Designing a minibinder against a Meloidogyne RRM domain-containing protein

The target is an RRM domain-containing protein from Meloidogyne, possibly represented here by a single domain.

Target sequence: MVTPGRIIFIGNIPYNTSRKELADVCANYGTVVDVRIVPSLPDSDRPTVGFAEFQDQKGAENAIRNMNDFDMNGHLLIVKRIGN

Starting minibinder sequence: MKKEIEEILREMGYNDFKVKREEGLDPYYIIYSVTLNENIPDKEKERFLNELKKAIKKKGKIKLPVNVTMFPKSPDPSMPGPILIIVIPKPPQ

Predicted starting complex, target first:
């Protein structure tokens, strides 16, 4: 069995979101170790995707249950399990 | 591209890994996760990620930017790692 993921997928991230802004939102759900945002495609202001690493699985699971639909600058975040 | 990613990792000298295509996360990106059961020294991370990204673009003939990210192995020995996340933009259509 692969150990449980502490990393979550986050979709519908506004294109101009800073790593700090996203990390601050994630911090409401657990201790955040790192946050990554995929750079937007050239000539696009479409929402992007990113990933957050929590200190443990508990924070990641809390975010999956409760951070979905968080309103970030008019975009409702999509939060899903990644890996197992 | 799951098989191609596996081939690239083997060509780079890695043999103990699992590649998963993450279905249904986003309509505009193809996402793979890689659990790598082999160490990558901290000073080699950037070189490793750049080589992997270049090889993926070449083997997949991908013209759009590809993102490759690594989350290091947790200090918790029960947790796997490192974890790689590979994000490939879908072509138009």
């Amino acid at each position: 069995m692969v150990t449980p993921g502490r990393i979550i997928f986050i979709g519908n991230i506004p294109y101009n979101t800073s790593r700090k802004e996203l990390a601050d939102v994630c911090a409401n759900y657990g201790t955040v170790v790192d946050v990554r945002i995929v750079p937007s495609l050239p000539d696009s202001d479409r929402p992007t995707v990113g990933f957050a690493e929590f200190q443990d699985q508990k924070g990641a699971e809390n975010a999956i249950r409760n951070m979905n639909d968080f309103d970030m600058n008019g975009h409702l975040l999509i939060v899903k399990r990644i890996g197992n | 591209m799951k098989k191609e990613i596996e081939e690239i990792l083997r060509e780079m000298g890695y043999n103990d890994f699992k590649v998963k295509r993450e279905e249904g996360l986003d309509p505009y990106y193809i996402i793979y996760s890689v659990t790598l059961n082999e160490n990558i020294p901290d000073k080699e991370k950037e070189r490793f990620l750049n080589e992997l990204k270049k090889a993926i673009k070449k083997k997949g003939k991908i013209k759009l930017p590809v993102n490759v990210t690594m989350f290091p192995k947790s200090p918790d020995p029960s947790m796997p790692g490192p974890i790689l996340i590979i994000v490939i933009p879908k072509p138009p259509q």

Every structure and every effect on binding described here is predicted by computation rather than measured.

Step 1. The binder receives E6K+T69F. E6, in its first helix, has no steady target contact, while T69, in its third strand, rests against target R36. The mutant scores above the starting design and becomes the running best. F69 keeps R36 and also reaches target V38 and F51, while K6 makes no lasting contact. An aromatic ring covering more hydrophobic surface is the likely explanation, although the two mutations are not tested separately.

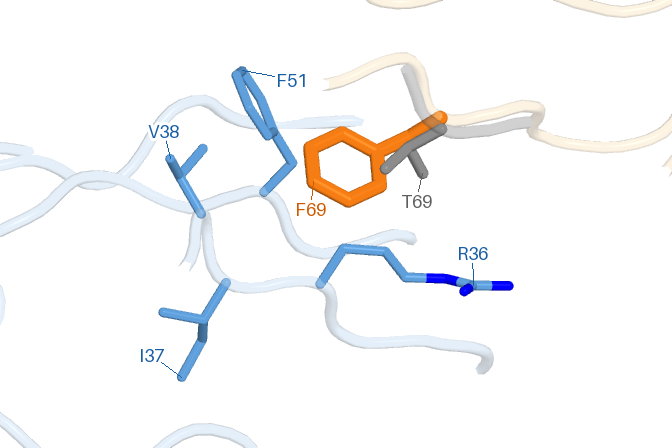
T69F beside target R36, V38 and F51, with the old side chain in gray, the new one in orange and target residues in blue. In every panel, a dashed line is a polar contact in that particular model; the discussion ignores those that don't recur across predictions.

Step 2. Next comes Y29E+F71A. Y29, in the binder's second strand, lies against target V38 and V49; F71, in the third, contacts target I7, R36 and E53. Predicted binding is weaker, and the pair is dropped. E29 retains only V49, A71 just grazes I7, and the binder shifts on the target. Removing both rings probably leaves too little nonpolar surface to hold the original placement.

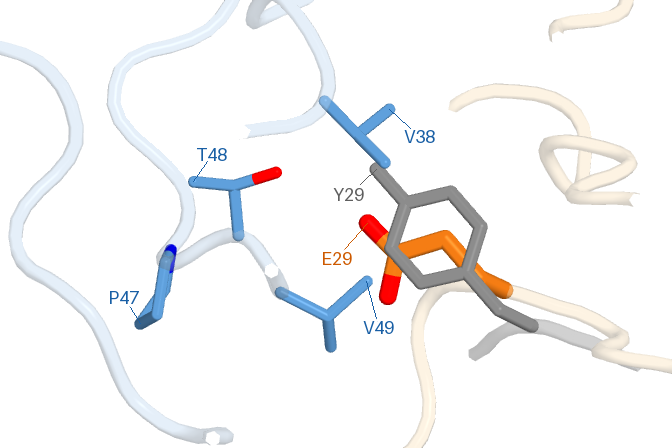
Y29E with target V38, P47, T48 and V49.

Step 3. In D16N+I31F, binder loop residue D16 has no stable contact with the target, and I31, in the second strand, sits on target F9 and F51. This design outperforms the running best in silico and replaces it. F31 meets the same phenylalanines, N16 stays out of the interface, and binder N67 now touches target P39. Aromatic packing or the removal of a negative charge could contribute, but the contacts do not identify the cause.

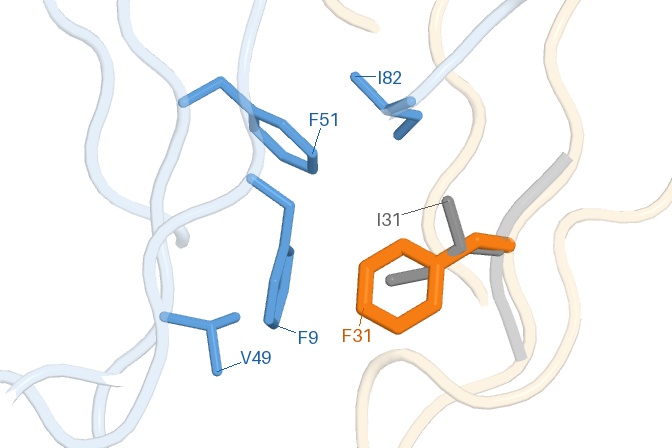
I31F among target F9, V49, F51 and I82.

Step 4. N67H alters a residue in the binder's third strand that touches target P39. The design ranks level with the running best and is not kept. H67 contacts both V38 and P39 of the target, but binder Y28 loses its hold on target P47 and its backbone hydrogen bond to R46, and binder P65 leaves target L41. The gains and losses may cancel.

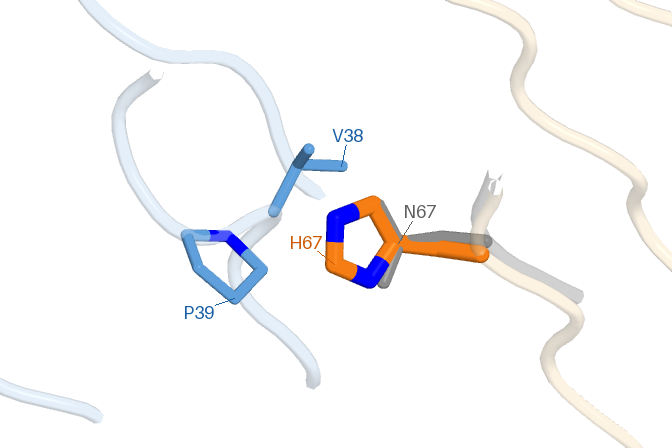
N67H next to target V38 and P39.

Step 5. D26L+S74W changes two binder loops, where D26 leans on target V49 and S74 only brushes target R6. The result scores below the running best and is discarded. L26 trades V49 for target F9, W74 lies against R6, and binder N67 loses target P39. Larger nonpolar groups may be poorly suited to these loops, though either mutation could be responsible.

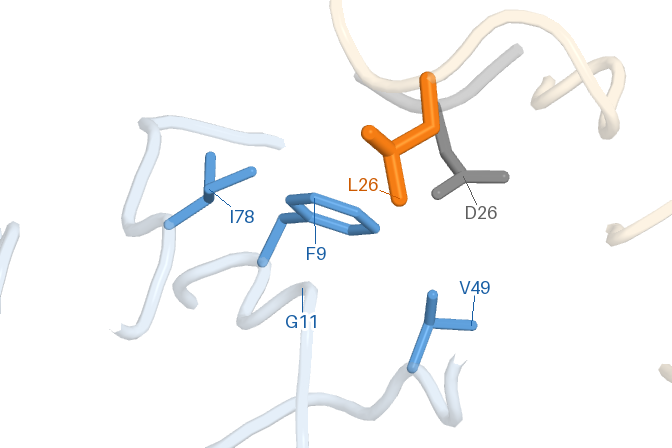
D26L with target F9, G11, V49 and I78.

Step 6. L64Y replaces a binder loop residue that makes only glancing contact with target L41 and R46. Predicted binding is essentially unchanged, so L64 stays. Y64 settles against L41, and the backbone of binder M70 gains a hydrogen bond to target R36. These additions apparently matter little to the interface as a whole.

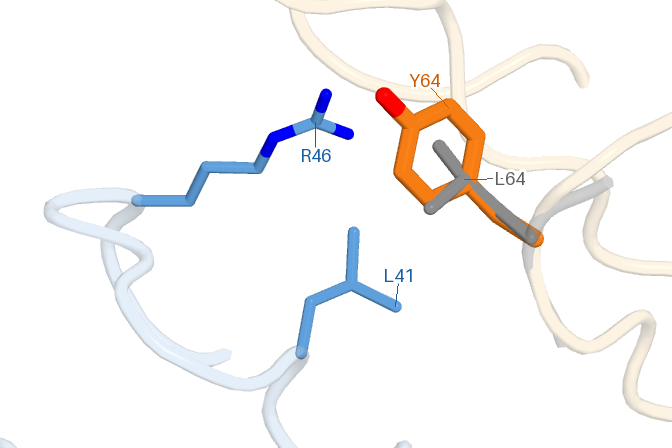
L64Y near target L41 and R46.

Step 7. F71T+I85V mutates neighboring binder strands. F71 covers target I7, R36 and E53, and I85, in the fourth strand, contacts target F51 and I82. The mutant ranks far lower and is set aside. T71 no longer reaches R36, and V85 no longer reaches I82. Shortening both side chains probably loosens packing across the target's sheet, but the loss cannot be apportioned between them.

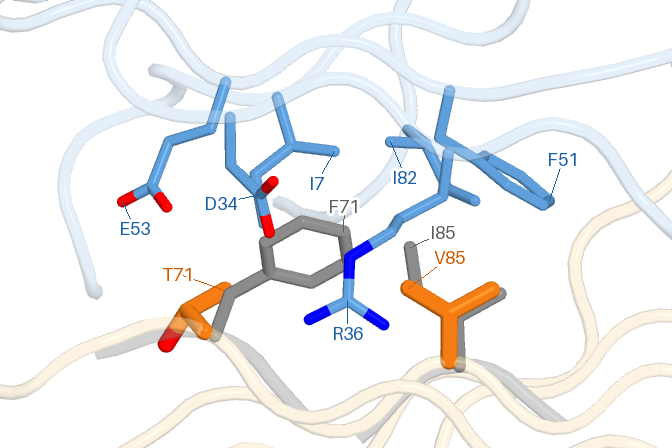
F71T+I85V with target I7, D34, R36, F51, E53 and I82.

Step 8. With D26E+P92Q, the binder changes at D26, which touches target V49, and at P92, near its C-terminus, which skims target R46. The design scores on a par with the running best, and neither mutation is retained. E26 keeps V49 and adds target F9, while Q92 only grazes target S44, D45 and R46. Position 26 seems to accept a longer acidic side chain without profiting from it.

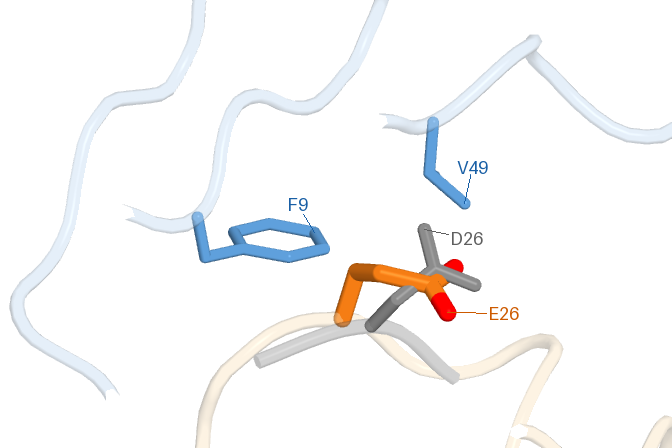
D26E beside target F9 and V49.

Step 9. S78K puts a positive charge in a binder loop, at a residue with no persistent target contact. The ranking holds steady, and S78 remains. K78 finds no lasting partner either, which probably explains why the charge makes no difference.

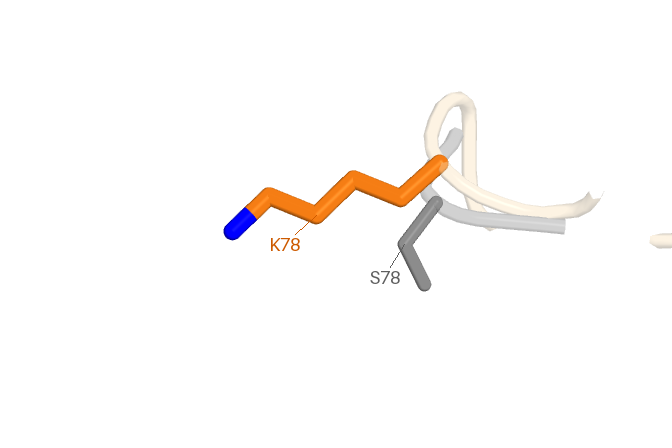
S78K, with no target residue close enough to be drawn.

Step 10. The next pair is E22F+Y29M. Binder loop residue E22 rests on target I82 and hydrogen-bonds to the backbone of G83; Y29 spans target V38, R46 and V49. The mutant underperforms in silico and is not carried forward. F22 touches I82 and G83, but its ring cannot form the hydrogen bond. M29 keeps the valines and loses R46, and neighboring Y28 gives up target P47 and its backbone bond to R46. The lost bond at 22 and the missing ring at 29 are both plausible causes.

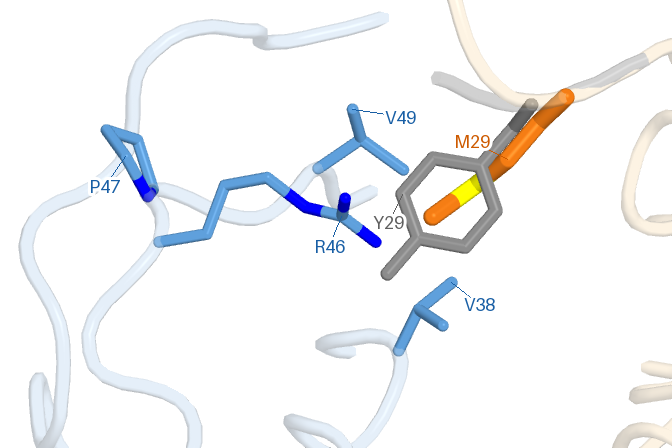
Y29M with target V38, R46, P47 and V49.

Step 11. F71E+S74W again changes binder F71, which lies on target I7, R36 and E53, and S74, at the fringe of target R6. It ranks lower than the running best, which stands. W74 contacts R6, while E71 loses the ring's packing and brings a negative charge close to target D34 and E53. Repulsion may add to the cost, but lost packing is the feature shared by all the replacements of F71. A penalty from W74, also present in step 5, cannot be excluded.

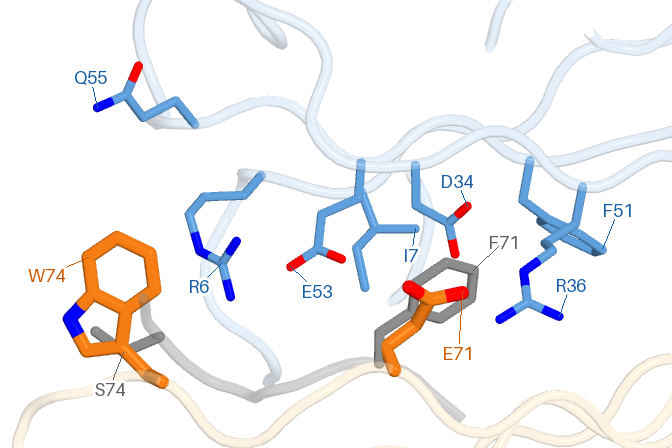
F71E+S74W with target R6, I7, D34, R36, F51, E53 and Q55.

Step 12. V87N+P92I acts on V87, which extends from the binder's fourth strand to target V38 and F51, and on P92, in faint contact with target R46. Predicted binding weakens, and both mutations are abandoned. N87 keeps V38 but loses F51, and I92 rests on R46. The likelier cause is a polar amide placed against a hydrophobic patch, although V87N is not tested alone.

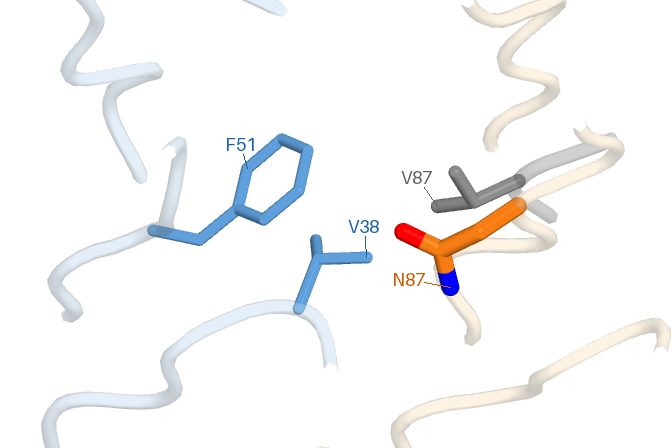
V87N beside target V38 and F51.

Step 13. P89T changes a residue in the binder's fourth strand that contacts target L41. The design scores about the same and is not adopted. T89 still meets L41, suggesting that this contact does not require proline. Binder F31 gains target V49, while binder Y28 loses its backbone bond to target R46 and its contact with P47, evidently at little net cost.

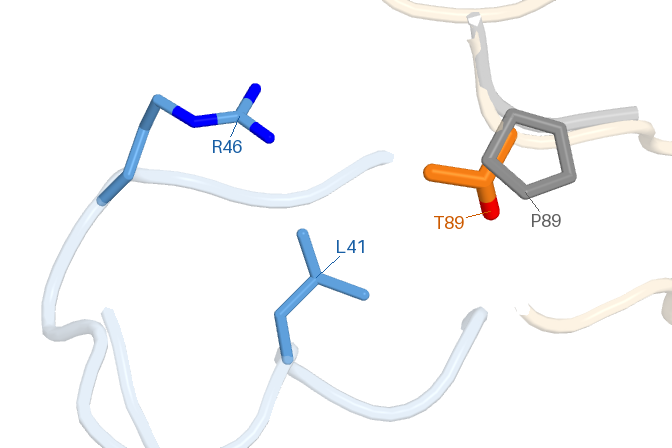
P89T near target L41 and R46.

Step 14. In K57R+L64G, K57 of the binder's second helix has no steady target contact, and L64 lightly touches target L41 and R46. In silico the mutant matches the running best, which is retained. Neither R57 nor G64 engages the target, and binder F31 and Y28 change contacts as in step 13. Since both tyrosine and glycine are tolerated at 64, this side chain probably contributes little.

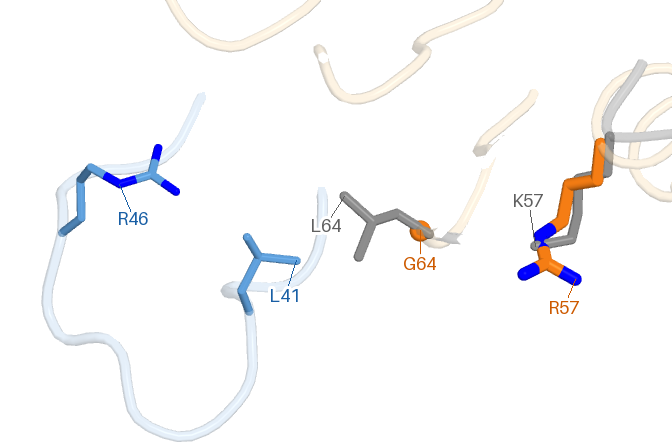
K57R+L64G, with target L41 and R46 drawn.

Step 15. P82Y replaces a proline in the binder's fourth strand that has no stable target contact. Predicted binding is stronger, and this becomes the running best. Y82 makes no steady contact either, so the contacts do not explain the gain. Proline lacks the backbone NH used in strand pairing, and replacing it may help the binder's own sheet.

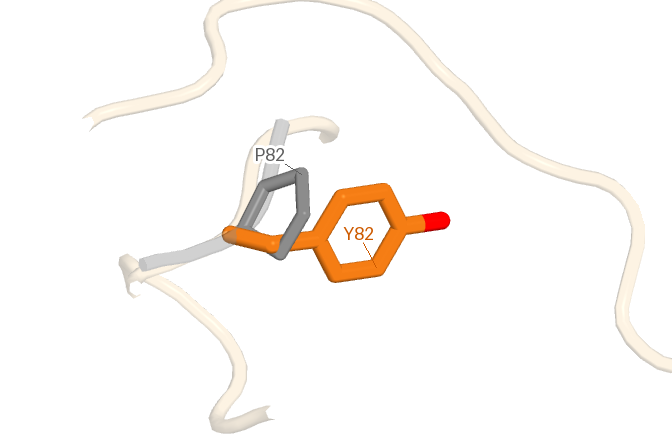
P82Y, with no target residue near enough to be shown.

Step 16. F31I restores the binder's original isoleucine where F31 contacts target F9 and F51. The design ranks neither clearly higher nor lower, so F31 stays. I31 touches only F9, binder F71 picks up target F51, and binder N67 loses target P39. Either hydrophobic residue seems adequate in this background, which cautions against crediting the gain in step 3 to I31F alone.

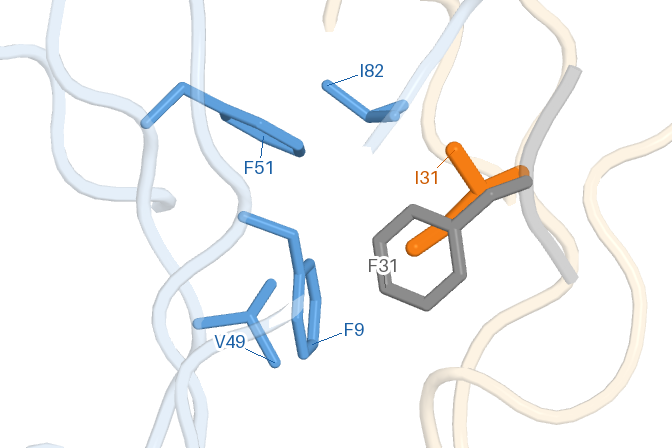
F31I among target F9, V49, F51 and I82.

The best design overall comes from step 15 and carries E6K+D16N+I31F+T69F+P82Y. It ranks far higher than the starting design, and its interface is predicted with confidence.

Final sequence: MKKEIKEILREMGYNNFKVKREEGLDPYYIFYSVTLNENIPDKEKERFLNELKKAIKKKGKIKLPVNVFMFPKSPDPSMPGYILIIVIPKPPQ

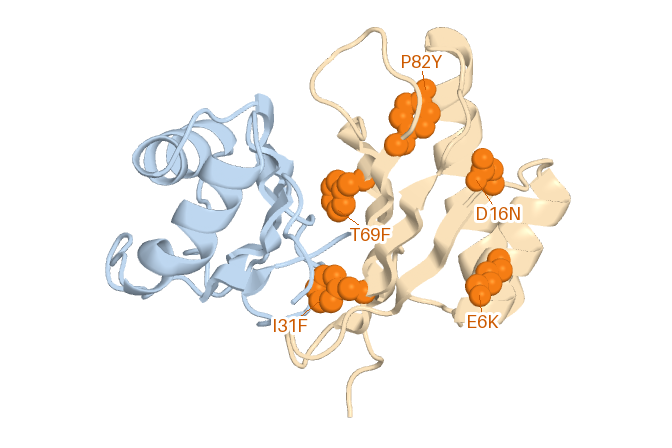
The final complex, with the target in pale blue, the binder in pale orange and side chains that differ from the start as orange spheres.

Against this target, the predictions favor a binder sheet that lays hydrophobic side chains over target I7, F9, V38, F51 and I82 and along R36. Binder positions 69 and 71 appear best served by phenylalanine, 85 by isoleucine and 87 by valine, while 31 accepts phenylalanine or isoleucine. Beside this core, the favored design keeps Y29 against target V38, R46 and V49, and E22 hydrogen-bonded to the backbone of target G83. Except at 31, these preferences rest on paired mutations. Binder L25 and I83 also cover the hydrophobic surface, but are never varied.

The predictions disfavor designs that shrink the core side chains, put a polar group at binder position 87, or bring an acid near target D34 and E53. Tryptophan at 74 appears only in designs that score lower. Binder positions 64, 67, 78 and 89 tolerate the substitutions tried without benefit, whereas tyrosine is favored over proline at 82 even without a steady target contact.